Mutating a nanobody against Rv2179c

The target is the 3'-5' exoribonuclease Rv2179c from Mycobacterium tuberculosis.

Target sequence: MRYFYDTEFIEDGHTIELISIGVVAEDGREYYAVSTEFDPERAGSWVRTHVLPKLPPPASQLWRSRQQIRLDLEEFLRIDGTDSIELWAWVGAYDHVALCQLWGPMTALPPTVPRFTRELRQLWEDRGCPRMPPRPRDVHDALVDARDQLRRFRLITSTDDAGRGAAR

Starting nanobody, numbered sequentially along the chain: QVQLVESGGGVVQPGRSLRLSCAASGFNLRPFHEGWYRQAPGKQRELVASILVPFSITNYADSVKGRFTISRDNSKNTMYLQMNSLKPEDTAVYYCATLARKRGLLGLYWGQGTQVTVSS

Computed backbone of the complex, before any changes:
């Protein structure tokens, strides 16, 4: 099963602190949560302007501890299931760190969770930079961005099906 | 043990103003994200306004934008809702809510509500 994800985070050149995570499965399932454990006072001006105003209201069920987000993702990714898990993200190096830190060190990752995220930008470049729809420029929502990544993946790979239609 | 107490509700004529207050009592809460919700008879509880406590980042429901102002006095640990140009459709029970830490544990806390009635 392919999973496309995006995160919002605070970073200072030393640490990466998760704010929110959005995950979209290729089968249409979606997950979104906002961490209760980040420190908003550590946010730089960009995060304060573009990320913090878009967070859900205080009574939303989307606010979760890092422990709860970890447990939710174990269920959502079906880590005890039989299907292989693929993680995909656009420019995803920091997103991968933010995700994996939910389990602590890399050695604490469940065996079925991949040790790397597949880079959607690399796939796009390898396919000749096909034209993509405009991204929402005024939205910094990890779920919206994760949905857009799945849409882009399908557009990028649709040219493979056109070139391989006889090879079925 | 933790009590949020709303005050400032009442009966007013259309076009008038009210100021709601929400004060926390009990153990020290460390507020993170706070807001005002309202519930009219037969309707679901809805967000009116919210404030992310660091940097006072505010959000408003479209129906109150430009008329209502959320604010906070950190020295009194008190949140306010200034309600101007009140309309009959603003009639509801108003609840304060705080997403806050108590002894390091995050929790959502509600007040008991205060009635606001706007009628001629």
């Amino acid at each position: 099963m392919r999973y496309f994800y995006d995160t919002e985070f605070i970073e200072d050149g030393h640490t990466i602190e998760l704010i929110s995570i959005g995950v979209v499965a290729e089968d249409g399932r979606e997950y979104y949560a906002v961490s209760t454990e980040f420190d908003p006072e550590r946010a730089g001006s960009w995060v304060r302007t573009h990320v913090l105003p878009k967070l859900p209201p205080p009574a939303s069920q989307l606010w979760r501890s890092r422990q709860q987000i970890r447990l939710d993702l174990e269920e959502f990714l079906r880590i005890d299931g039989t299907d292989s898990i693929e993680l995909w993200a656009w420019v995803g190096a920091y997103d991968h760190v933010a995700l994996c830190q939910l389990w602590g060190p890399m050695t604490a990752l469940p065996p079925t969770v991949p040790r790397f995220t597949r880079e959607l930008r690399q796939l796009w470049e390898d396919r000749g930079c096909p034209r993509m729809p405009p991204r929402p420029r005024d939205v910094h929502d990890a779920l919206v961005d994760a949905r857009d990544q799945l849409r882009r993946f399908r557009l990028i790979t649709s040219t493979d099906d056109a070139g391989r239609g006889a090879a079925r | 043990q933790v009590q949020l107490v709303e005050s400032g509700g009442g009966v007013v004529q259309p076009g008038r103003s009210l100021r709601l207050s929400c004060a926390a009592s009990g153990f020290n809460l460390r507020p993170f994200h706070e807001g005002w919700y309202r519930q009219a008879p037969g309707k679901q509880r809805e967000l009116v306004a919210s404030i992310l406590v660091p940097f006072s980042i505010t959000n408003y429901a479209d129906s109150v934008k430009g008329r209502f102002t959320i604010s906070r006095d950190n020295s009194k640990n008190t949140m306010y809702l200034q309600m101007n140009s009140l309309k009959p459709e603003d009639t509801a029970v108003y609840y304060c809510a705080t997403l806050a830490r108590k002894r390091g544990l995050l929790g959502l806390y509600w007040g008991q509500g205060t009635q606001v009635t706007v009628s001629s």

Every structure and outcome here is a computed prediction, and none comes from measurement.

Q: Binder F55, in CDR2, rests against target P40, E41 and R48. What does F55D do?

A: Predicted affinity increases, and this variant becomes the template, the design that subsequent mutations are made on and compared with. D55 forms a salt bridge with target R48, while binder F32 gains contact with target L52 and binder P54 loses target P40 and E41. A negative charge probably suits the arginine better than an aromatic ring does.

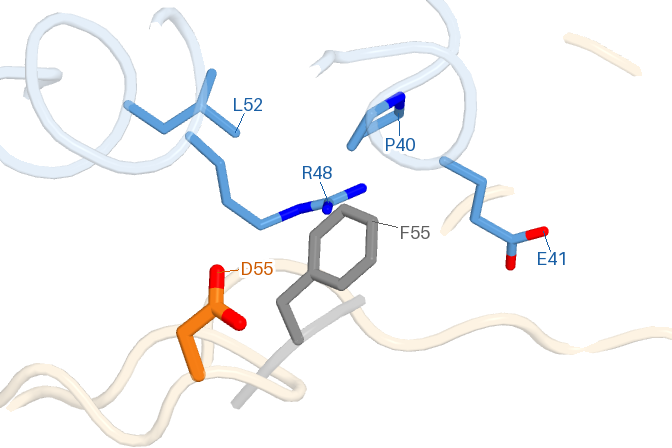
F55D, with the old side chain in gray, the new one in orange, and target P40, E41, R48 and L52 in blue. Dashes in these pictures mark polar contacts in a single prediction; the text counts only contacts that most of the models share.

Q: Binder D55 now pairs with target R48. What happens when D55E lengthens it by one carbon?

A: The mutation is predicted to be neutral, so the template keeps D55. Glutamate makes the same salt bridge, suggesting that charge matters more here than exact reach.

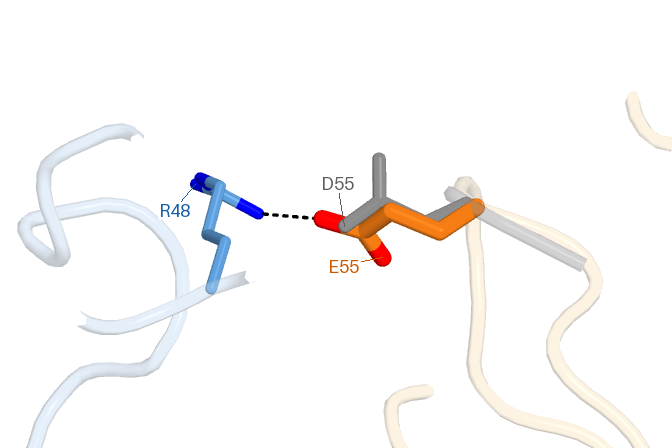
D55E beside target R48.

Q: Binder E34 grazes target P58, and binder L105 lies against target E37. How does E34M/L105R fare?

A: It ranks about level with the template and is set aside. M34 remains at the fringe of target P58. R105 settles against target T36 without forming a salt bridge to E37, so the new charge has no evident partner.

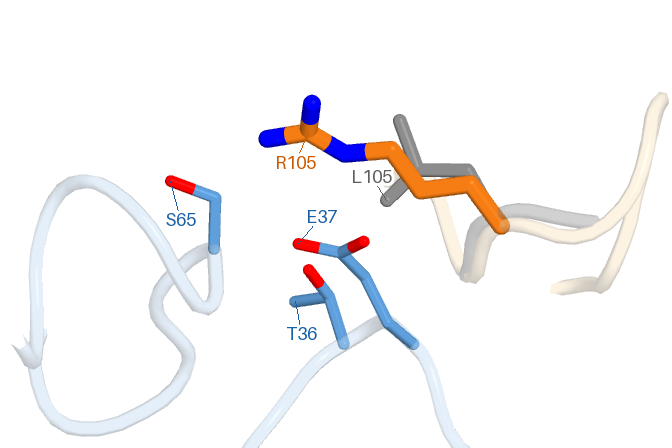
L105R with target T36, E37 and S65.

Q: Binder R30 makes a salt bridge with target E41, while binder L99 sits against target P58 and W63. What comes of R30G/L99Y?

A: This is expected to be a far weaker binder and is dropped. It cannot be placed reliably on the target, so there are no new contacts to read. Glycine removes a charged partner and tyrosine may crowd the leucine's site, but either could be responsible.

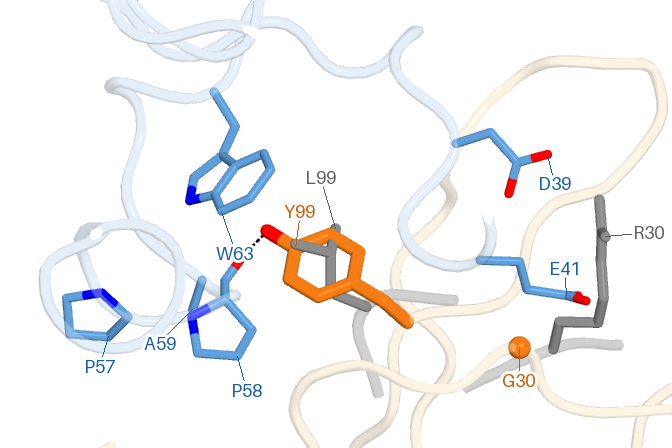
R30G/L99Y with target D39, E41, P57, P58, A59 and W63.

Q: In CDR1, binder F32 touches target F38, P40, L52, L55 and W63. Binder H33 lies on target P57 and P58 and hydrogen-bonds to the backbone of P56. What about F32E/H33F?

A: The pair ranks far lower, with no dependable binding pose, and the template stands. Putting a carboxylate into a hydrophobic patch is a plausible cause, although its effect cannot be separated from that of H33F.

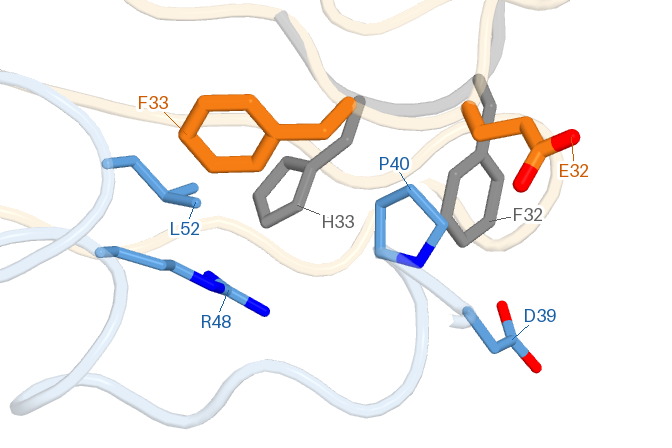
F32E/H33F with target D39, P40, R48 and L52, the old binder overlaid on the new pose.

Q: Binder L106, in CDR3, nestles among target T36, F38, P40 and W63, and its backbone hydrogen-bonds to that of T36. Binder E34 only skims target P58. What does E34V/L106N do?

A: It is predicted to be strongly deleterious and is not kept. The binder's position becomes uncertain. A polar asparagine may be a poor substitute for leucine among aromatic residues, though E34V could contribute too.

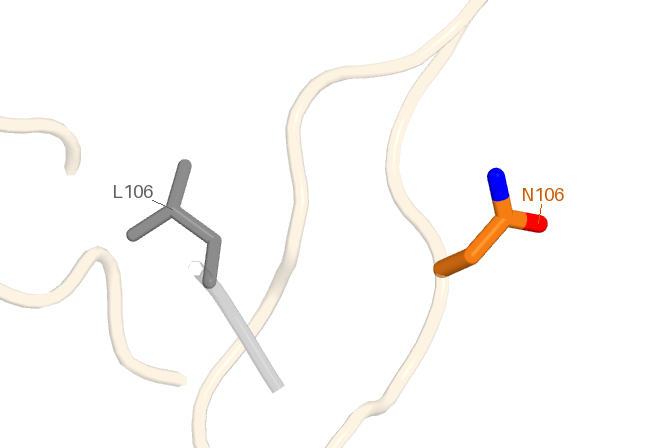
L106N, with the old binder overlaid on the new pose.

Q: Binder H33 contacts target P57, P58 and the backbone of P56, and binder L105 meets target E37. How does H33L/L105R compare?

A: Predicted affinity increases, and both mutations enter the template. L33 gives up the hydrogen bond but still covers target P57 and P58, while R105 only brushes target T36, E37 and S65. Leucine may suit the nonpolar proline rings better. L105R was part of a neutral pair earlier, which points toward H33L without isolating it.

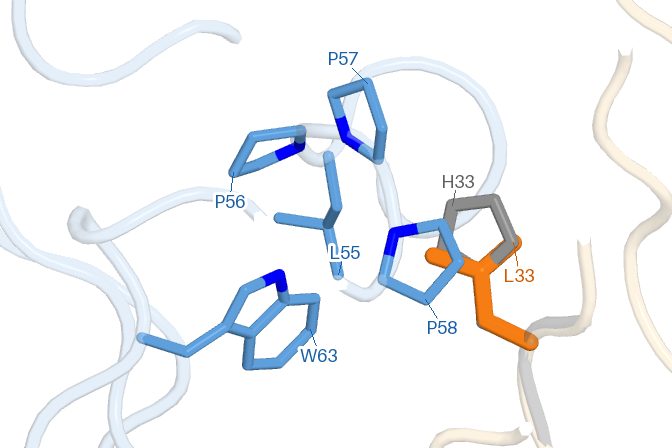
H33L with target L55, P56, P57, P58 and W63.

Q: Binder R105 has only glancing contact with target T36, E37 and S65. What is the effect of R105K?

A: The ranking hardly moves, and R105 stays. Lysine leans on target E37, while binder D55 loses some packing against target R48. The two positive side chains appear interchangeable here.

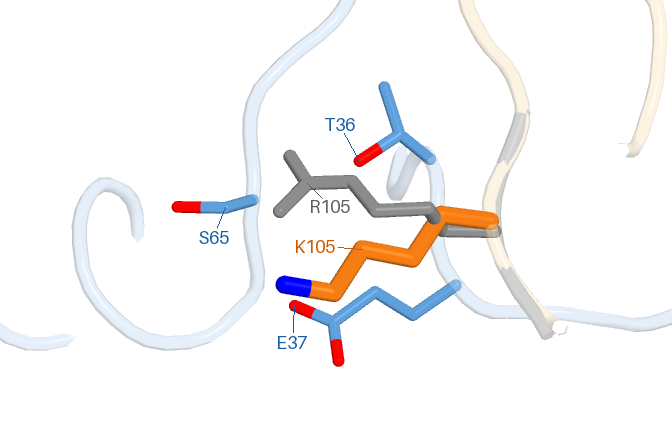
R105K with target T36, E37 and S65.

Q: Binder P54 just reaches target R48. Binder R101 forms a salt bridge with target D39 and a hydrogen bond to the backbone of F38. What follows from P54L/R101L?

A: The pair is predicted to be neutral and is not carried forward. L54 rests on target R48, and L101 on target D39 and P40. New salt bridges link binder R30 to target D39 and binder R105 to target E37, perhaps offsetting the lost arginine.

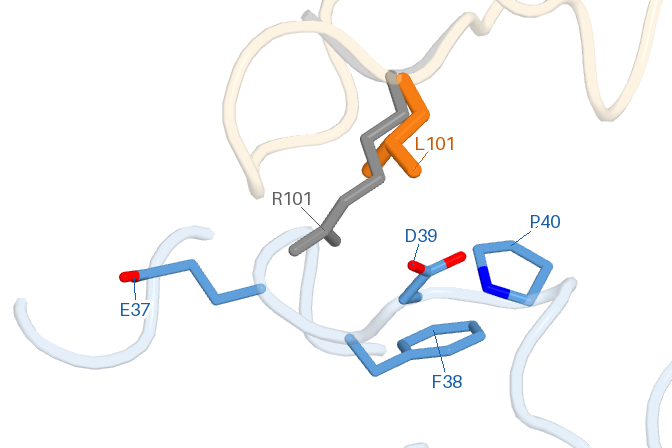
R101L with target E37, F38, D39 and P40.

Q: Binder L52, in CDR2, sits against the target's own L52 and P53, both in a helix. What does L52F do?

A: Predicted affinity decreases, so leucine stays. The binder adopts a different pose, with F52 against target E41 and R48. The larger, rigid ring probably does not fit where the leucine sits.

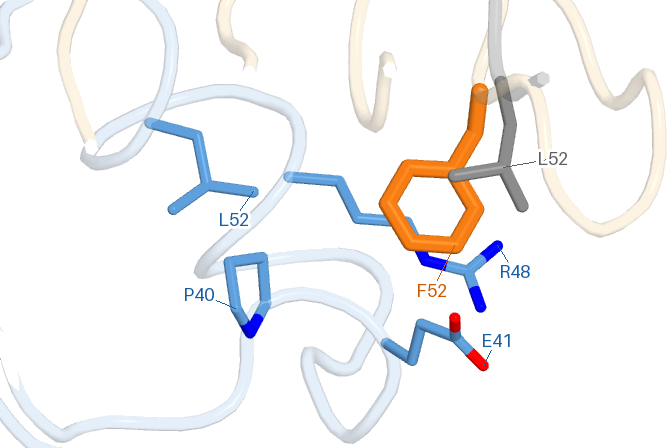
L52F with target P40, E41, R48 and L52, the old binder overlaid on the new pose.

Q: Binder D55 is salt-bridged to target R48, and binder E34 is at the edge of target P58. Where does E34M/D55L rank?

A: It ranks lower and is discarded. M34 stays peripheral, and L55 touches target R48 but cannot pair with its charge. Binder R30 also loses its bridge to target E41, and binder F32 loses target L52 and L55. Since E34M appeared in a neutral pair, the missing aspartate is the likelier cause.

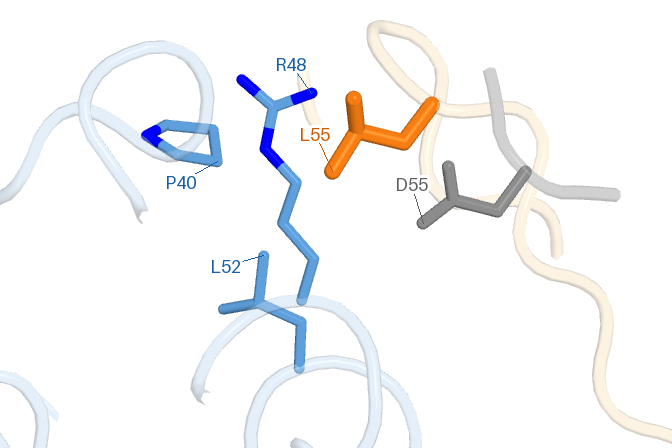
D55L with target P40, R48 and L52.

Q: Binder R105 lies loosely beside target T36, E37 and S65. What happens when R105E reverses its charge?

A: Predicted affinity is essentially unchanged, and the template keeps R105. E105 makes only faint contact with target T36. Tolerance of either charge suggests that this position contributes little to the interface.

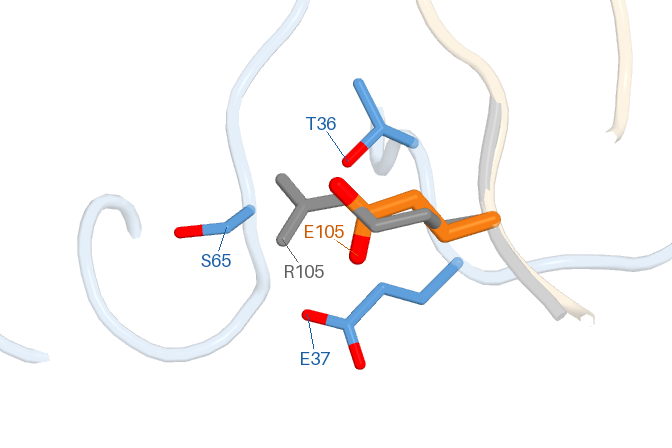
R105E with target T36, E37 and S65.

Q: Binder R101 engages target D39 and the backbone of F38. How does R101S fare?

A: It is predicted to be neutral, leaving the template as it is. Serine scarcely reaches target D39 and P40, but binder G104 gains a backbone hydrogen bond with target F38, and binder R105 bridges to target E37. The rest of CDR3 seems able to compensate.

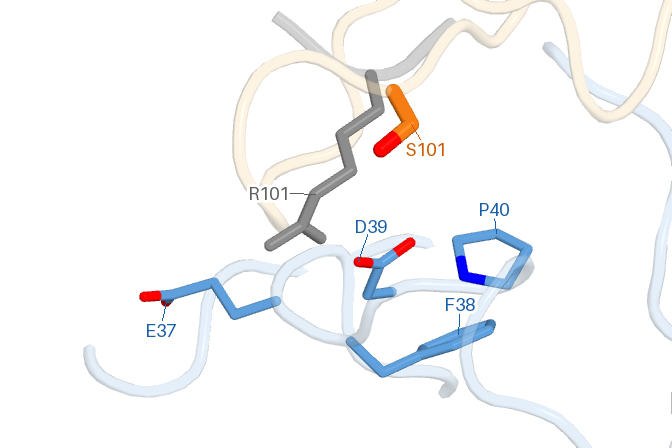
R101S with target E37, F38, D39 and P40.

Q: Binder D55 both packs against target R48 and pairs with its charge. What does D55E do now that the template carries H33L/L105R?

A: Again the two rank about equally, and D55 remains. E55 preserves the salt bridge, supporting the idea that either acid serves.

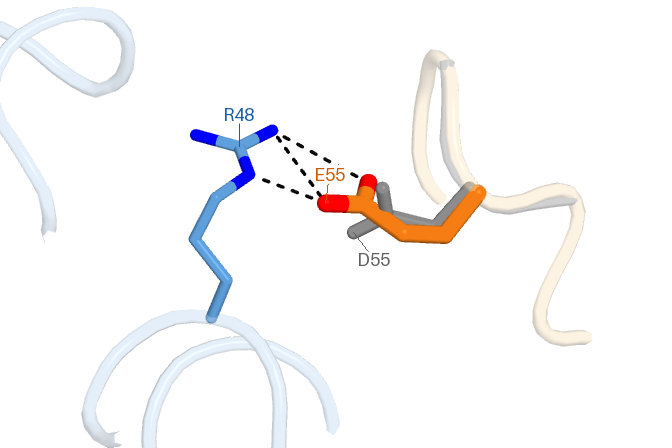
D55E next to target R48.

Q: Binder R101 makes polar contacts with target F38 and D39, whereas binder G107 has no consistent target contact. What is the result of R101F/G107E?

A: This is expected to be a stronger binder, and it becomes the template. F101 lies across target F38, D39 and P40, and binder R30 picks up a salt bridge to target D39. E107 finds no steady partner. The ring's broad packing is a plausible explanation, but an effect of G107E on loop shape cannot be excluded.

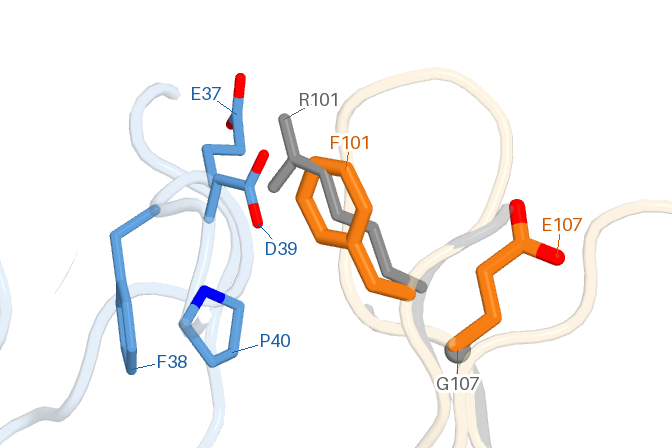
R101F/G107E with target E37, F38, D39 and P40.

Q: Binder G35 hardly reaches target P58, while binder L106 fits among target T36, F38, P40 and W63. What does G35M/L106N do?

A: Predicted affinity decreases sharply, and neither mutation is kept. M35 meets target P58. N106 hydrogen-bonds to the target backbone at T36 and F38 but packs only against P40, and binder F32 and L33 lose contacts too. Hydrogen bonds may not repay the lost hydrophobic packing, or the added methionine bulk may disturb CDR1.

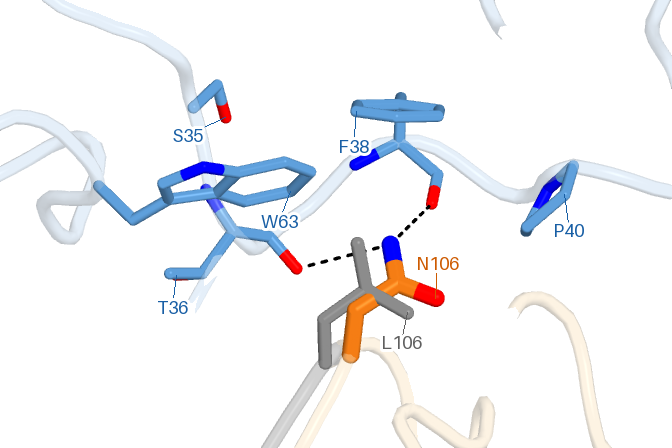
L106N with target S35, T36, F38, P40 and W63.

Q: With binder E34 skimming target P58 and binder D55 paired with target R48, how does E34M/D55Y compare?

A: The pair is predicted to be deleterious, so the template holds. M34 remains marginal, Y55 packs against and hydrogen-bonds to target R48, and binder F32 loses target F38. An uncharged hydrogen bond seems not to replace the salt bridge, in line with the lower ranks of designs carrying phenylalanine or leucine here.

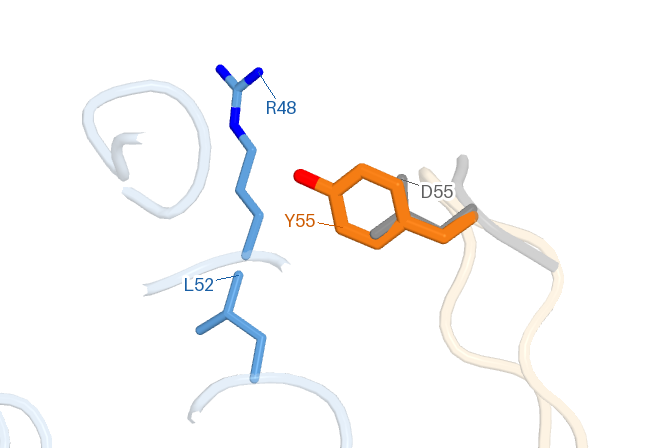
D55Y with target R48 and L52.

Q: Binder F101 covers target F38, D39 and P40, and binder E34 still grazes target P58. What about E34M/F101S?

A: It ranks slightly lower and is not adopted. M34 adds no real contact, S101 only brushes target D39 and P40, and binder R30 loses its bridge to target D39. This fits a modest contribution from the ring, although E34M changes alongside it.

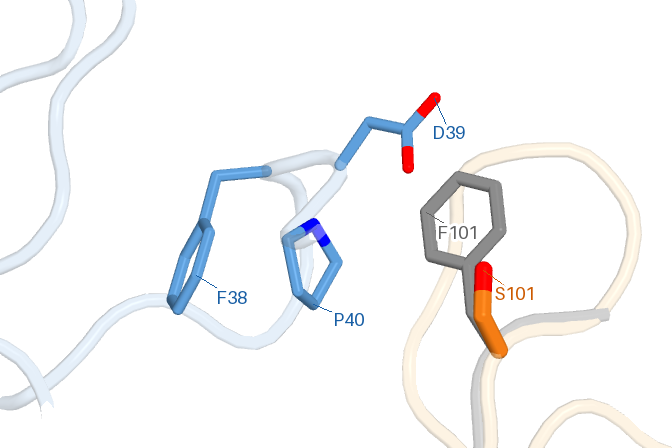
F101S with target F38, D39 and P40.

The best design overall carries H33L/F55D/R101F/L105R/G107E. It ranks far higher than the starting nanobody, and its interface is predicted with confidence.

Final sequence: QVQLVESGGGVVQPGRSLRLSCAASGFNLRPFLEGWYRQAPGKQRELVASILVPDSITNYADSVKGRFTISRDNSKNTMYLQMNSLKPEDTAVYYCATLAFKRGRLELYWGQGTQVTVSS

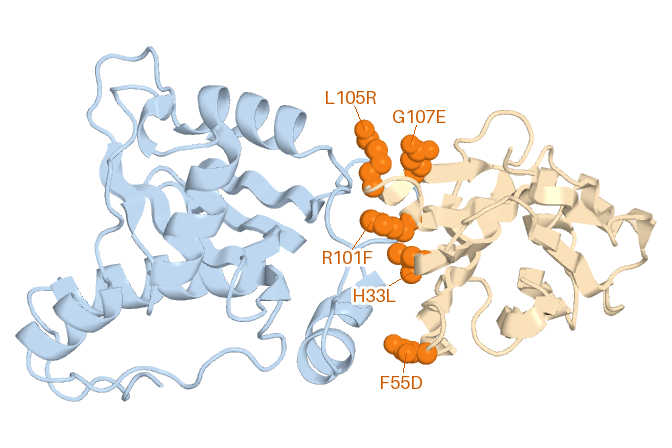
The whole final complex, with the target in pale blue, the binder in pale orange and the side chains that differ from the start as orange spheres.

The predictions favor a binder that covers the target's aromatic and proline-rich surface with hydrophobic side chains. Binder F32 and L106 share target F38, P40 and W63, and L106 also pairs its backbone with target T36. Binder L33, L99 and L108, helped by framework Y37, L47 and W110, cover the target stretch from P57 to A59. Binder position 52 prefers leucine to phenylalanine against target L52 and P53.

Around that core, the models favor matched charges: aspartate or glutamate at binder position 55 for target R48, and probably arginine at binder position 30 for target D39 and E41. Binder position 101 is tolerant, with a possible edge for phenylalanine, and position 105 accepts either charge. The changes to avoid are an uncharged residue at 55 and extra bulk at 52. Polar replacements at binder 32 or 106, glycine at 30 and larger residues at 35 or 99 also look unfavorable, though that evidence comes only from paired mutations.